The starting design was a 112-residue nanobody directed against a phage tail terminator family protein from Lactococcus. Structures and changes in binding alike were computed, not measured in the laboratory.

Target sequence: MTALIENICTTFKQIFPNTPAVTELSNDGSFATPLLFVTQQPSQFPRKLGNELMRTSNFDVAYFVDVDSNNLATLSAAGEKIMAEFNMIVDENLKPYAQVINPDWSITDKVGHCTFSVIQRMQDGTSEERFSEGNLDINGGIKK

Starting design: EVQLVESGGGLVQAGGSLRLSCVASGINVETAYLAWYRQPPGNERDWVATIYYDITNYADSVKGRFTVSRDNAKNTLYLQMNSLEPEDTATYYCWDRASNIWGQGTLVTVSS

Modelled complex:
């Protein structure tokens, strides 16, 4: 589990201290609620910005609540709190780690979803073929 | 309103294959936490497989023989069952965890 994912979990624990934030669920769906489940979504290709290579990482944090009731009010209140408080990811010492980009809240199938991105600088010389999966347009598609 | 409709059950010979479908409405299979369960005759409902995004899990008894998947465009969950044995005979259900809704079930009978 990467430091970014660990810090996302830490950050959500600050917002919801009584709700576990986890990266794994029980296999059979028997996990207790409420629960926050952090998953990483497909990343975009790194893009050059001057001398720096920038990677966008995309995440979904699912908020599972008790199944016995119409929890729209609970999920809506959670969404308001997330949108007000979730702007900076913190590390284990609660120091700023990464900025939250384009956070969004939606409710689908009685589950709340916070989607957002993190943009991280990749270091020079950490080379694989950073553009080897090939749909990154140079100049023509990105810059016009 | 969540609705789940299973199909594809039937009679099949041991060693054969069968694919079950679960057509969903009121949820999005792309983002839902979904599972297959089965109920053998006269027995309790047993967990078979789970899918959530790219995460899949299987009961030990079906691991390597069954594959859960989905088609997001058709909003449909699948269970591919290979190398079927008589012990796989059961009514198979799909389940949406968030709503706690079950389908009506589809019967699979595996004959020797």
């Amino acid at each position: 589990m990467t430091a970014l994912i660990e810090n996302i979990c830490t950050t959500f624990k600050q917002i919801f201290p009584n709700t576990p934030a986890v990266t794994e669920l029980s296999n059979d769906g028997s996990f207790a609620t409420p629960l926050l489940f952090v998953t990483q979504q497909p990343s975009q290709f790194p893009r050059k910005l001057g001398n720096e290579l920038m990677r966008t990482s995309n995440f979904d944090v699912a908020y599972f609540v008790d199944v016995d009731s119409n929890n729209l009010a609970t999920l809506s209140a959670a969404g308001e709190k997330i949108m007000a408080e979730f702007n900076m990811i913190v590390d284990e010492n609660l120091k700023p780690y990464a900025q939250v980009i384009n956070p969004d809240w939606s409710i689908t199938d009685k589950v709340g979803h916070c989607t957002f991105s993190v943009i991280q600088r990749m270091q020079d010389g950490t080379s694989e073929e950073r553009f080897s999966e090939g749909n990154l347009d140079i100049n023509g598609g990105i810059k016009k | 309103e969540v609705q789940l409709v299973e199909s594809g059950g039937g009679l099949v010979q041991a060693g054969g294959s069968l694919r079950l479908s679960c057509v969903a409405s009121g949820i999005n299979v792309e983002t839902a936490y979904l599972a297959w369960y089965r109920q053998p005759p006269g027995n309790e409902r047993d967990w078979v497989a789970t899918i959530y995004y790219d995460i899949t899990n299987y009961a030990d008894s079906v691991k390597g023989r069954f594959t859960v998947s989905r088609d997001n465009a058709k909003n449909t969950l699948y269970l591919q069952m290979n190398s079927l044995e008589p012990e796989d005979t059961a009514t198979y259900y799909c389940w949406d965890r968030a709503s706690n809704i079950w389908g009506q079930g589809t019967l699979v009978t595996v004959s020797s």

Numbering is sequential along each chain and follows no antibody scheme. Residues are the binder's unless assigned to the target.

The nanobody sat across a group of target strands and the adjoining loop from Leu25 to Phe31. Tyr33 in CDR1 and Arg97 in CDR3 lay against this loop and hydrogen-bonded to its backbone, with Tyr37, Trp47, Thr50, Asn57 and Trp95 adding further contacts. In CDR2, Tyr52 and Ile55 covered target Phe37, and Tyr53 bonded to target Asp60. Ile27 and Asn28 met a separate loop at target Asp109.

If p.Asn28Thr were made in CDR1, binding would be expected to improve greatly. Both residues hydrogen-bonded to target Asp109 through their backbone, so the contacts did not explain the gain. This mutant became the working design.

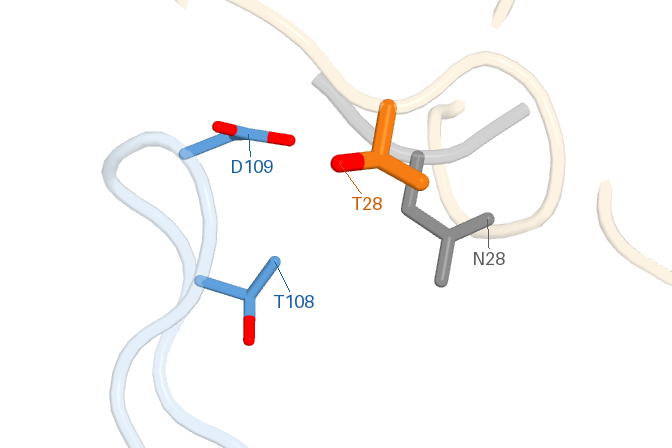
The p.Asn28Thr site beside target Thr108 and Asp109, with the old side chain gray, the new one orange and target residues blue. In every panel, a dashed line is a polar contact in that particular model; some don't hold up in repeat predictions, and the text doesn't count them.

For p.Tyr33Trp in CDR1, the predicted direction of binding was sharply downward. Tyrosine had nestled among target Leu25, Gly29, Phe31 and Phe64 while bonding to the backbone of target Ser26 and Gly29. The mutant could not be placed reliably and was dropped. The larger indole, which lacks a hydroxyl, may have fitted this space poorly.

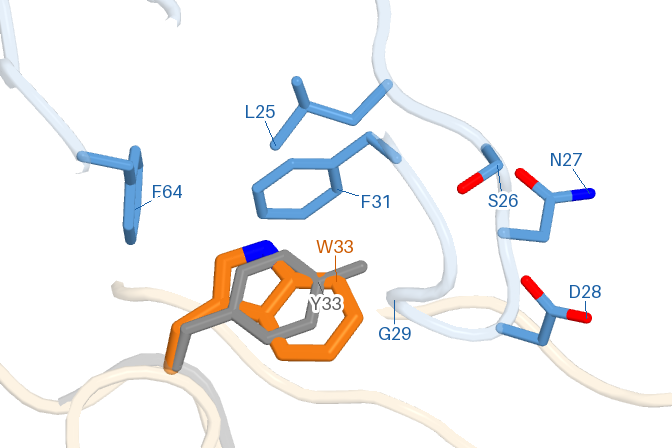
The p.Tyr33Trp mutant laid onto the earlier pose, near target Leu25, Gly29, Phe31 and Phe64.

In the modelled complex, p.Arg97Asn in CDR3 was a strongly affinity-reducing change. Arginine had rested on target Gly29 and Phe31 and bonded to the backbone of both. No dependable binding mode emerged with asparagine, which was probably too short to reach the loop, and arginine was kept.

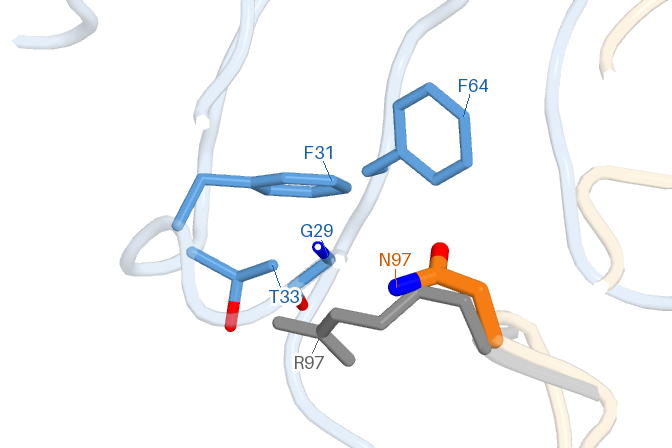
The p.Arg97Asn mutant overlaid on the earlier pose, with target Gly29, Phe31, Thr33 and Phe64.

If p.Thr50His/p.Trp95His were made, predicted binding would be severely compromised. In CDR2, Thr50 had bonded to the backbone of target Asn27, whereas His50 only grazed target Ser26 and Gly29. In CDR3, Trp95 had leaned on target Gly29, but His95 found no lasting partner. Tyr37 and Trp47 picked up contacts with that glycine, while Tyr33 lost its packing there and its hydrogen bonds to the loop. Neither mutation could be blamed alone, and both were discarded.

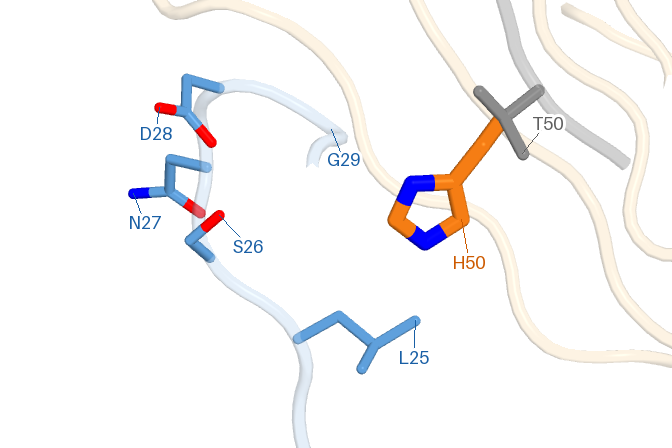
The p.Thr50His site beside the target loop from Leu25 to Gly29.

With p.Asn57Ser/p.Arg97His, computed binding moved steeply downward. The pair shortened both the CDR2 side chain touching target Asn27 and the CDR3 side chain holding target Gly29 and Phe31. A looser grip on the loop was plausible, but the complex was too uncertain to show it. The working design stayed unchanged.

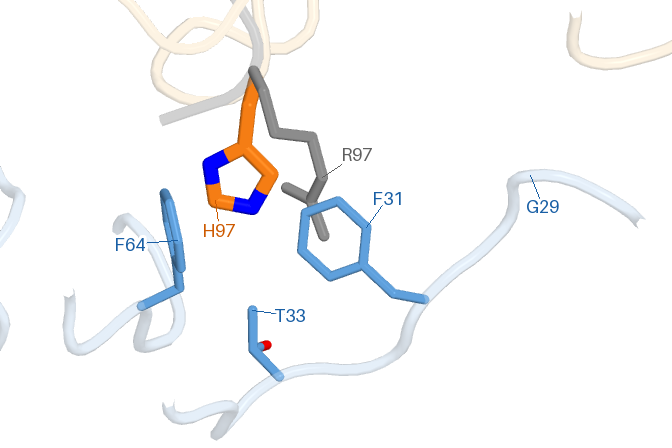
The p.Arg97His site with target Gly29, Phe31, Thr33 and Phe64.

The CDR3 mutation p.Ala98Tyr was predicted to be strongly affinity-reducing. Alanine had only brushed target Val67, Asp109 and Val111. The mutant had no well-defined placement and was set aside, suggesting that light contact did not mean there was useful room for a ring.

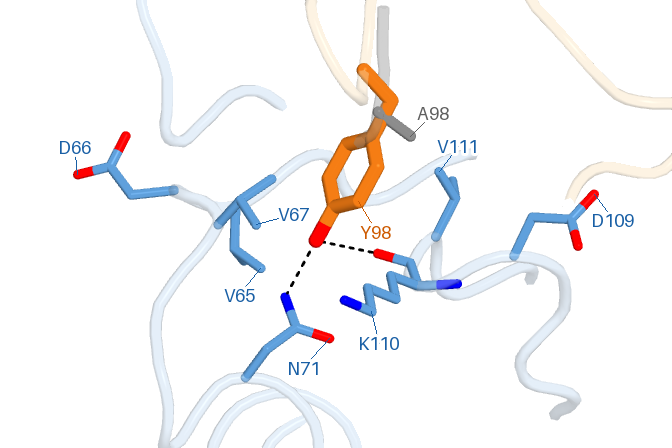
The p.Ala98Tyr site near target Val67, Asp109, Lys110 and Val111.

If p.Arg97Tyr were introduced, binding would be expected to suffer badly. The mutant yielded no trustworthy pose and was not kept. Bulk alone apparently could not replace arginine's flexible reach and its hydrogen bonds to the backbone of target Gly29 and Phe31.

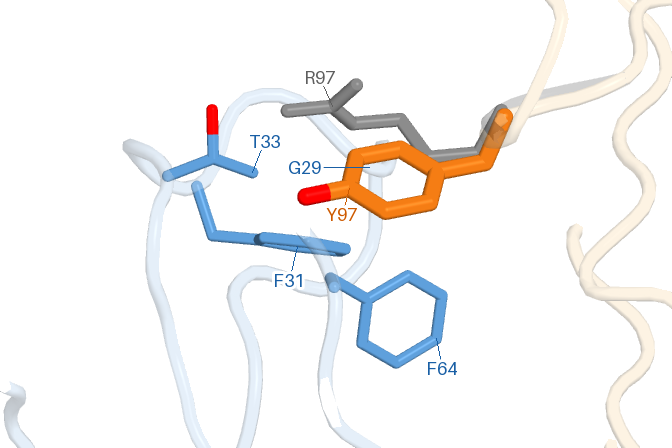
The p.Arg97Tyr mutant superimposed on the earlier pose, beside target Gly29, Phe31, Thr33 and Phe64.

For p.Tyr52Val/p.Tyr53Leu in CDR2, the predicted direction was far downward. In the working design, Tyr52 lay on target Phe37, and Tyr53 made only glancing contact with target Asp60 and His113. Smaller aliphatic side chains may have covered these strands inadequately, although no reliable structure was available to confirm this. Both tyrosines were retained.

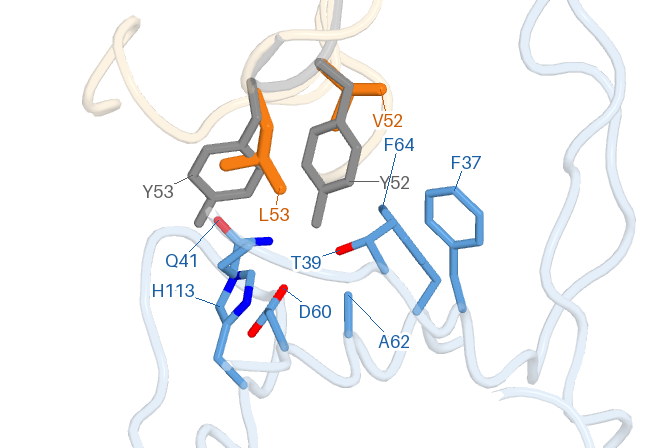
The p.Tyr52Val/p.Tyr53Leu mutant laid onto the earlier pose, facing target Phe37, Thr39, Asp60, Phe64 and His113.

In the modelled complex, p.Ala98Phe was an affinity-reducing change. Unlike alanine, the ring packed against target Phe31, Phe64 and Val111, but Tyr33 lost its own contact with target Phe64. Together with the tyrosine result, this suggested that an aromatic residue here competed with existing packing. Alanine stayed.

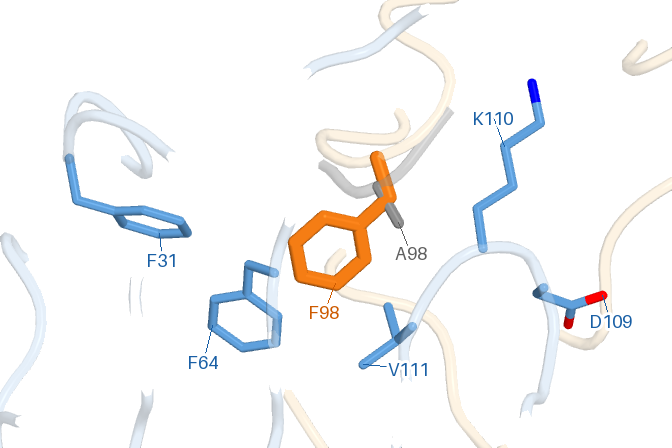
The p.Ala98Phe site among target Phe31, Phe64, Asp109 and Val111.

If p.Tyr33Ser/p.Arg97Asp were made, computed binding would be greatly weakened. Both original residues had gripped the target loop at Gly29 and Phe31, and without them no convincing pose was found. Serine presumably left a gap, while aspartate could not donate hydrogen bonds to backbone carbonyls. Their separate effects were unknown, and the pair was rejected.

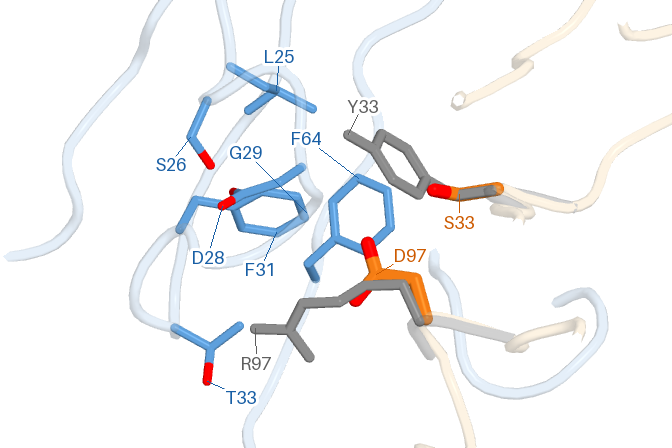
The p.Tyr33Ser/p.Arg97Asp mutant overlaid on the earlier pose, with target Leu25, Ser26, Gly29, Phe31 and Phe64.

With p.Tyr52Phe/p.Arg97Lys, predicted binding moved sharply upward. Where Tyr52 had rested on target Phe37, Phe52 also reached target Thr39, Ala62 and Phe64, a largely nonpolar patch that may have suited a ring without a hydroxyl. Lys97 gave up target Gly29 but kept the packing and backbone bond at target Phe31, bonded to target Ser30 and lay against target Phe64. Tyr33 lost its loop hydrogen bonds and its contact with target Gly29, gaining target Phe37 instead. Trp47 now touched target Gly29, and Thr50 touched target Leu25. The credit could not be divided, and both mutations entered the working design.

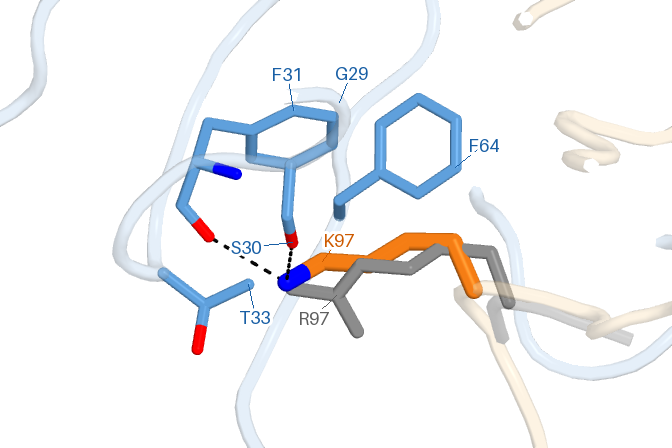
The p.Arg97Lys site with target Gly29, Ser30, Phe31 and Phe64.

The p.Tyr53Lys/p.Lys97Asn pair was computed to be strongly affinity-reducing. Tyr53 had by then been lying across target Thr39, Gln41 and Asp60, with a hydrogen bond to the aspartate, while Lys97 held the loop. A lysine at position 53 might have paired with that acid, but the mutant could not be positioned with confidence and was dropped. Asparagine at position 97 had already been unfavorable alone.

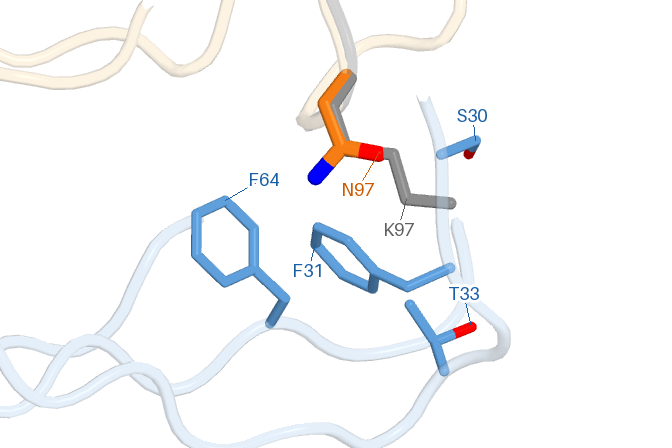
The p.Lys97Asn site laid onto the earlier pose, near target Ser30, Phe31, Thr33 and Phe64.

If p.Tyr53Asn were made alone, predicted binding would be severely compromised. Asparagine scarcely reached target Thr39 and Asp60, and the nanobody shifted. Thr28 gained a hydrogen bond to target Asp109 and Tyr33 recovered its loop bonds, but the recently acquired packing of Tyr33, Trp47 and Thr50 disappeared. Tyrosine, which was kept, seemed to help set the orientation of the whole binder.

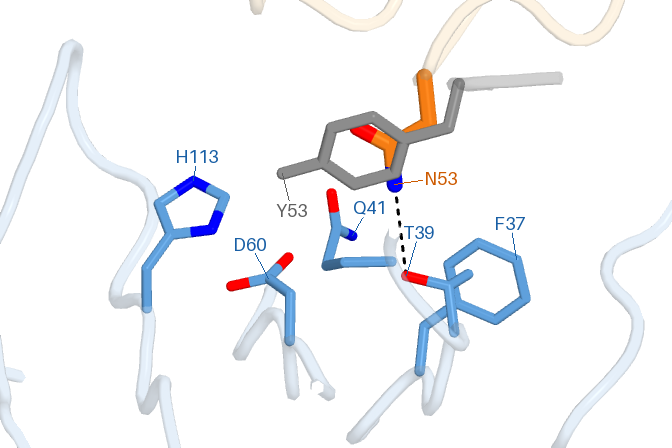
The p.Tyr53Asn site facing target Thr39, Gln41, Asp60 and His113.

For p.Ile55Leu/p.Asn100Asp, the predicted direction was upward. In CDR2, Ile55 had been contacting target Leu25, whereas leucine spanned target Leu25 and Phe37. In CDR3, residue 100 only skimmed target Val67 before and after. Better hydrophobic coverage offered the more visible explanation, although an effect of the added charge could not be excluded. Both mutations were carried forward.

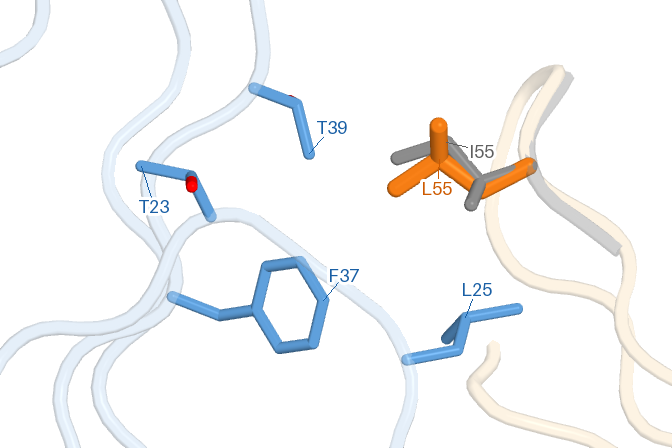
The p.Ile55Leu site beside target Thr23, Leu25, Phe37 and Thr39.

In the modelled complex, p.Trp95Thr/p.Lys97His was a strongly affinity-reducing change. Trp95 had pressed on target Ser30, and Lys97 had engaged target Ser30, Phe31 and Phe64. Neither replacement held a persistent contact, probably for lack of reach. The pose moved, Tyr53 lost its packing against target Gln41 and Asp60, and the mutant was discarded.

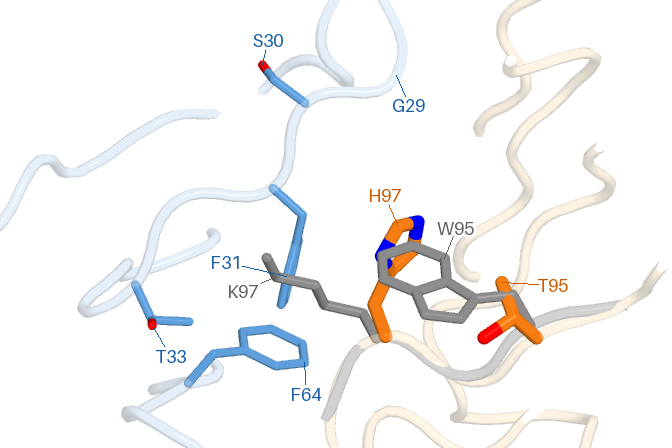
The p.Trp95Thr/p.Lys97His sites with target Gly29, Ser30, Phe31 and Phe64.

If p.Phe52Ile were introduced, binding would be expected to fall greatly. Isoleucine still met target Phe37 and Phe64 but exchanged target Thr39 for Leu25, while Trp95 and Lys97 both lost their hold on target Ser30. Hydrophobicity alone thus appeared insufficient, and the flat ring may have helped keep CDR3 aligned with the loop. Phenylalanine was retained.

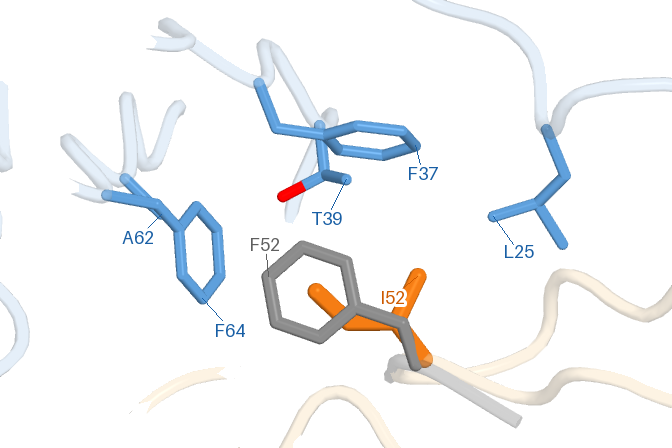
The p.Phe52Ile site among target Leu25, Phe37, Thr39, Ala62 and Phe64.

With p.Tyr33Ile/p.Leu55Ile, computed binding moved downward. Ile33 kept the tyrosine's contacts with target Phe31 and Phe64 but not those with target Leu25 and Phe37, both of which residue 55 still touched. Asn57 traded packing on target Leu25 for a bond to its backbone, and Trp95 and Lys97 again lost target Ser30. The missing ring was a plausible cause, though its effect was not isolated. Neither mutation was adopted.

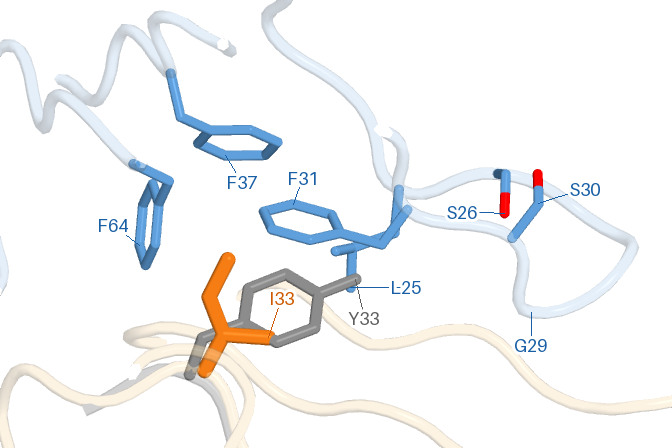
The p.Tyr33Ile site near target Leu25, Ser30, Phe31, Phe37 and Phe64.

The best design overall carried p.Asn28Thr/p.Tyr52Phe/p.Ile55Leu/p.Arg97Lys/p.Asn100Asp. Its interface was modelled with confidence, and its predicted binding was far better than that of the starting design.

Final design: EVQLVESGGGLVQAGGSLRLSCVASGITVETAYLAWYRQPPGNERDWVATIFYDLTNYADSVKGRFTVSRDNAKNTLYLQMNSLEPEDTATYYCWDKASDIWGQGTLVTVSS

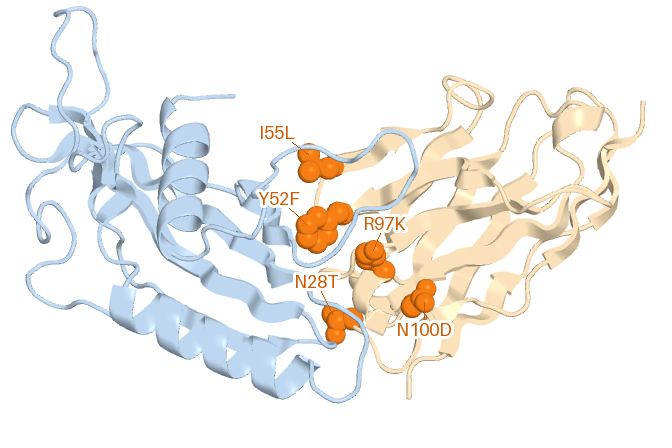
The whole final complex, with the target pale blue, the binder pale orange and side chains that differ from the start as orange spheres.

Taken together, the predictions favored a binder that covered the target's hydrophobic Leu25, Phe31, Phe37 and Phe64 while hydrogen-bonding around their edges. Tyrosine at position 33 and phenylalanine at 52 supplied the central rings, supported by leucine at 55, and tyrosine at 53 reached target Asp60. Position 97 called for a long, flexible, positively charged donor to the loop backbone, with lysine preferred when paired with Phe52. Trp47, Thr50, Asn57 and Trp95 lined the same loop, and threonine was favored at 28 for reasons the contacts did not reveal. The predictions argued against tryptophan at 33, nonaromatic replacements at 52 or 53, short or ring-bearing side chains at 97, and aromatic residues in place of the small Ala98.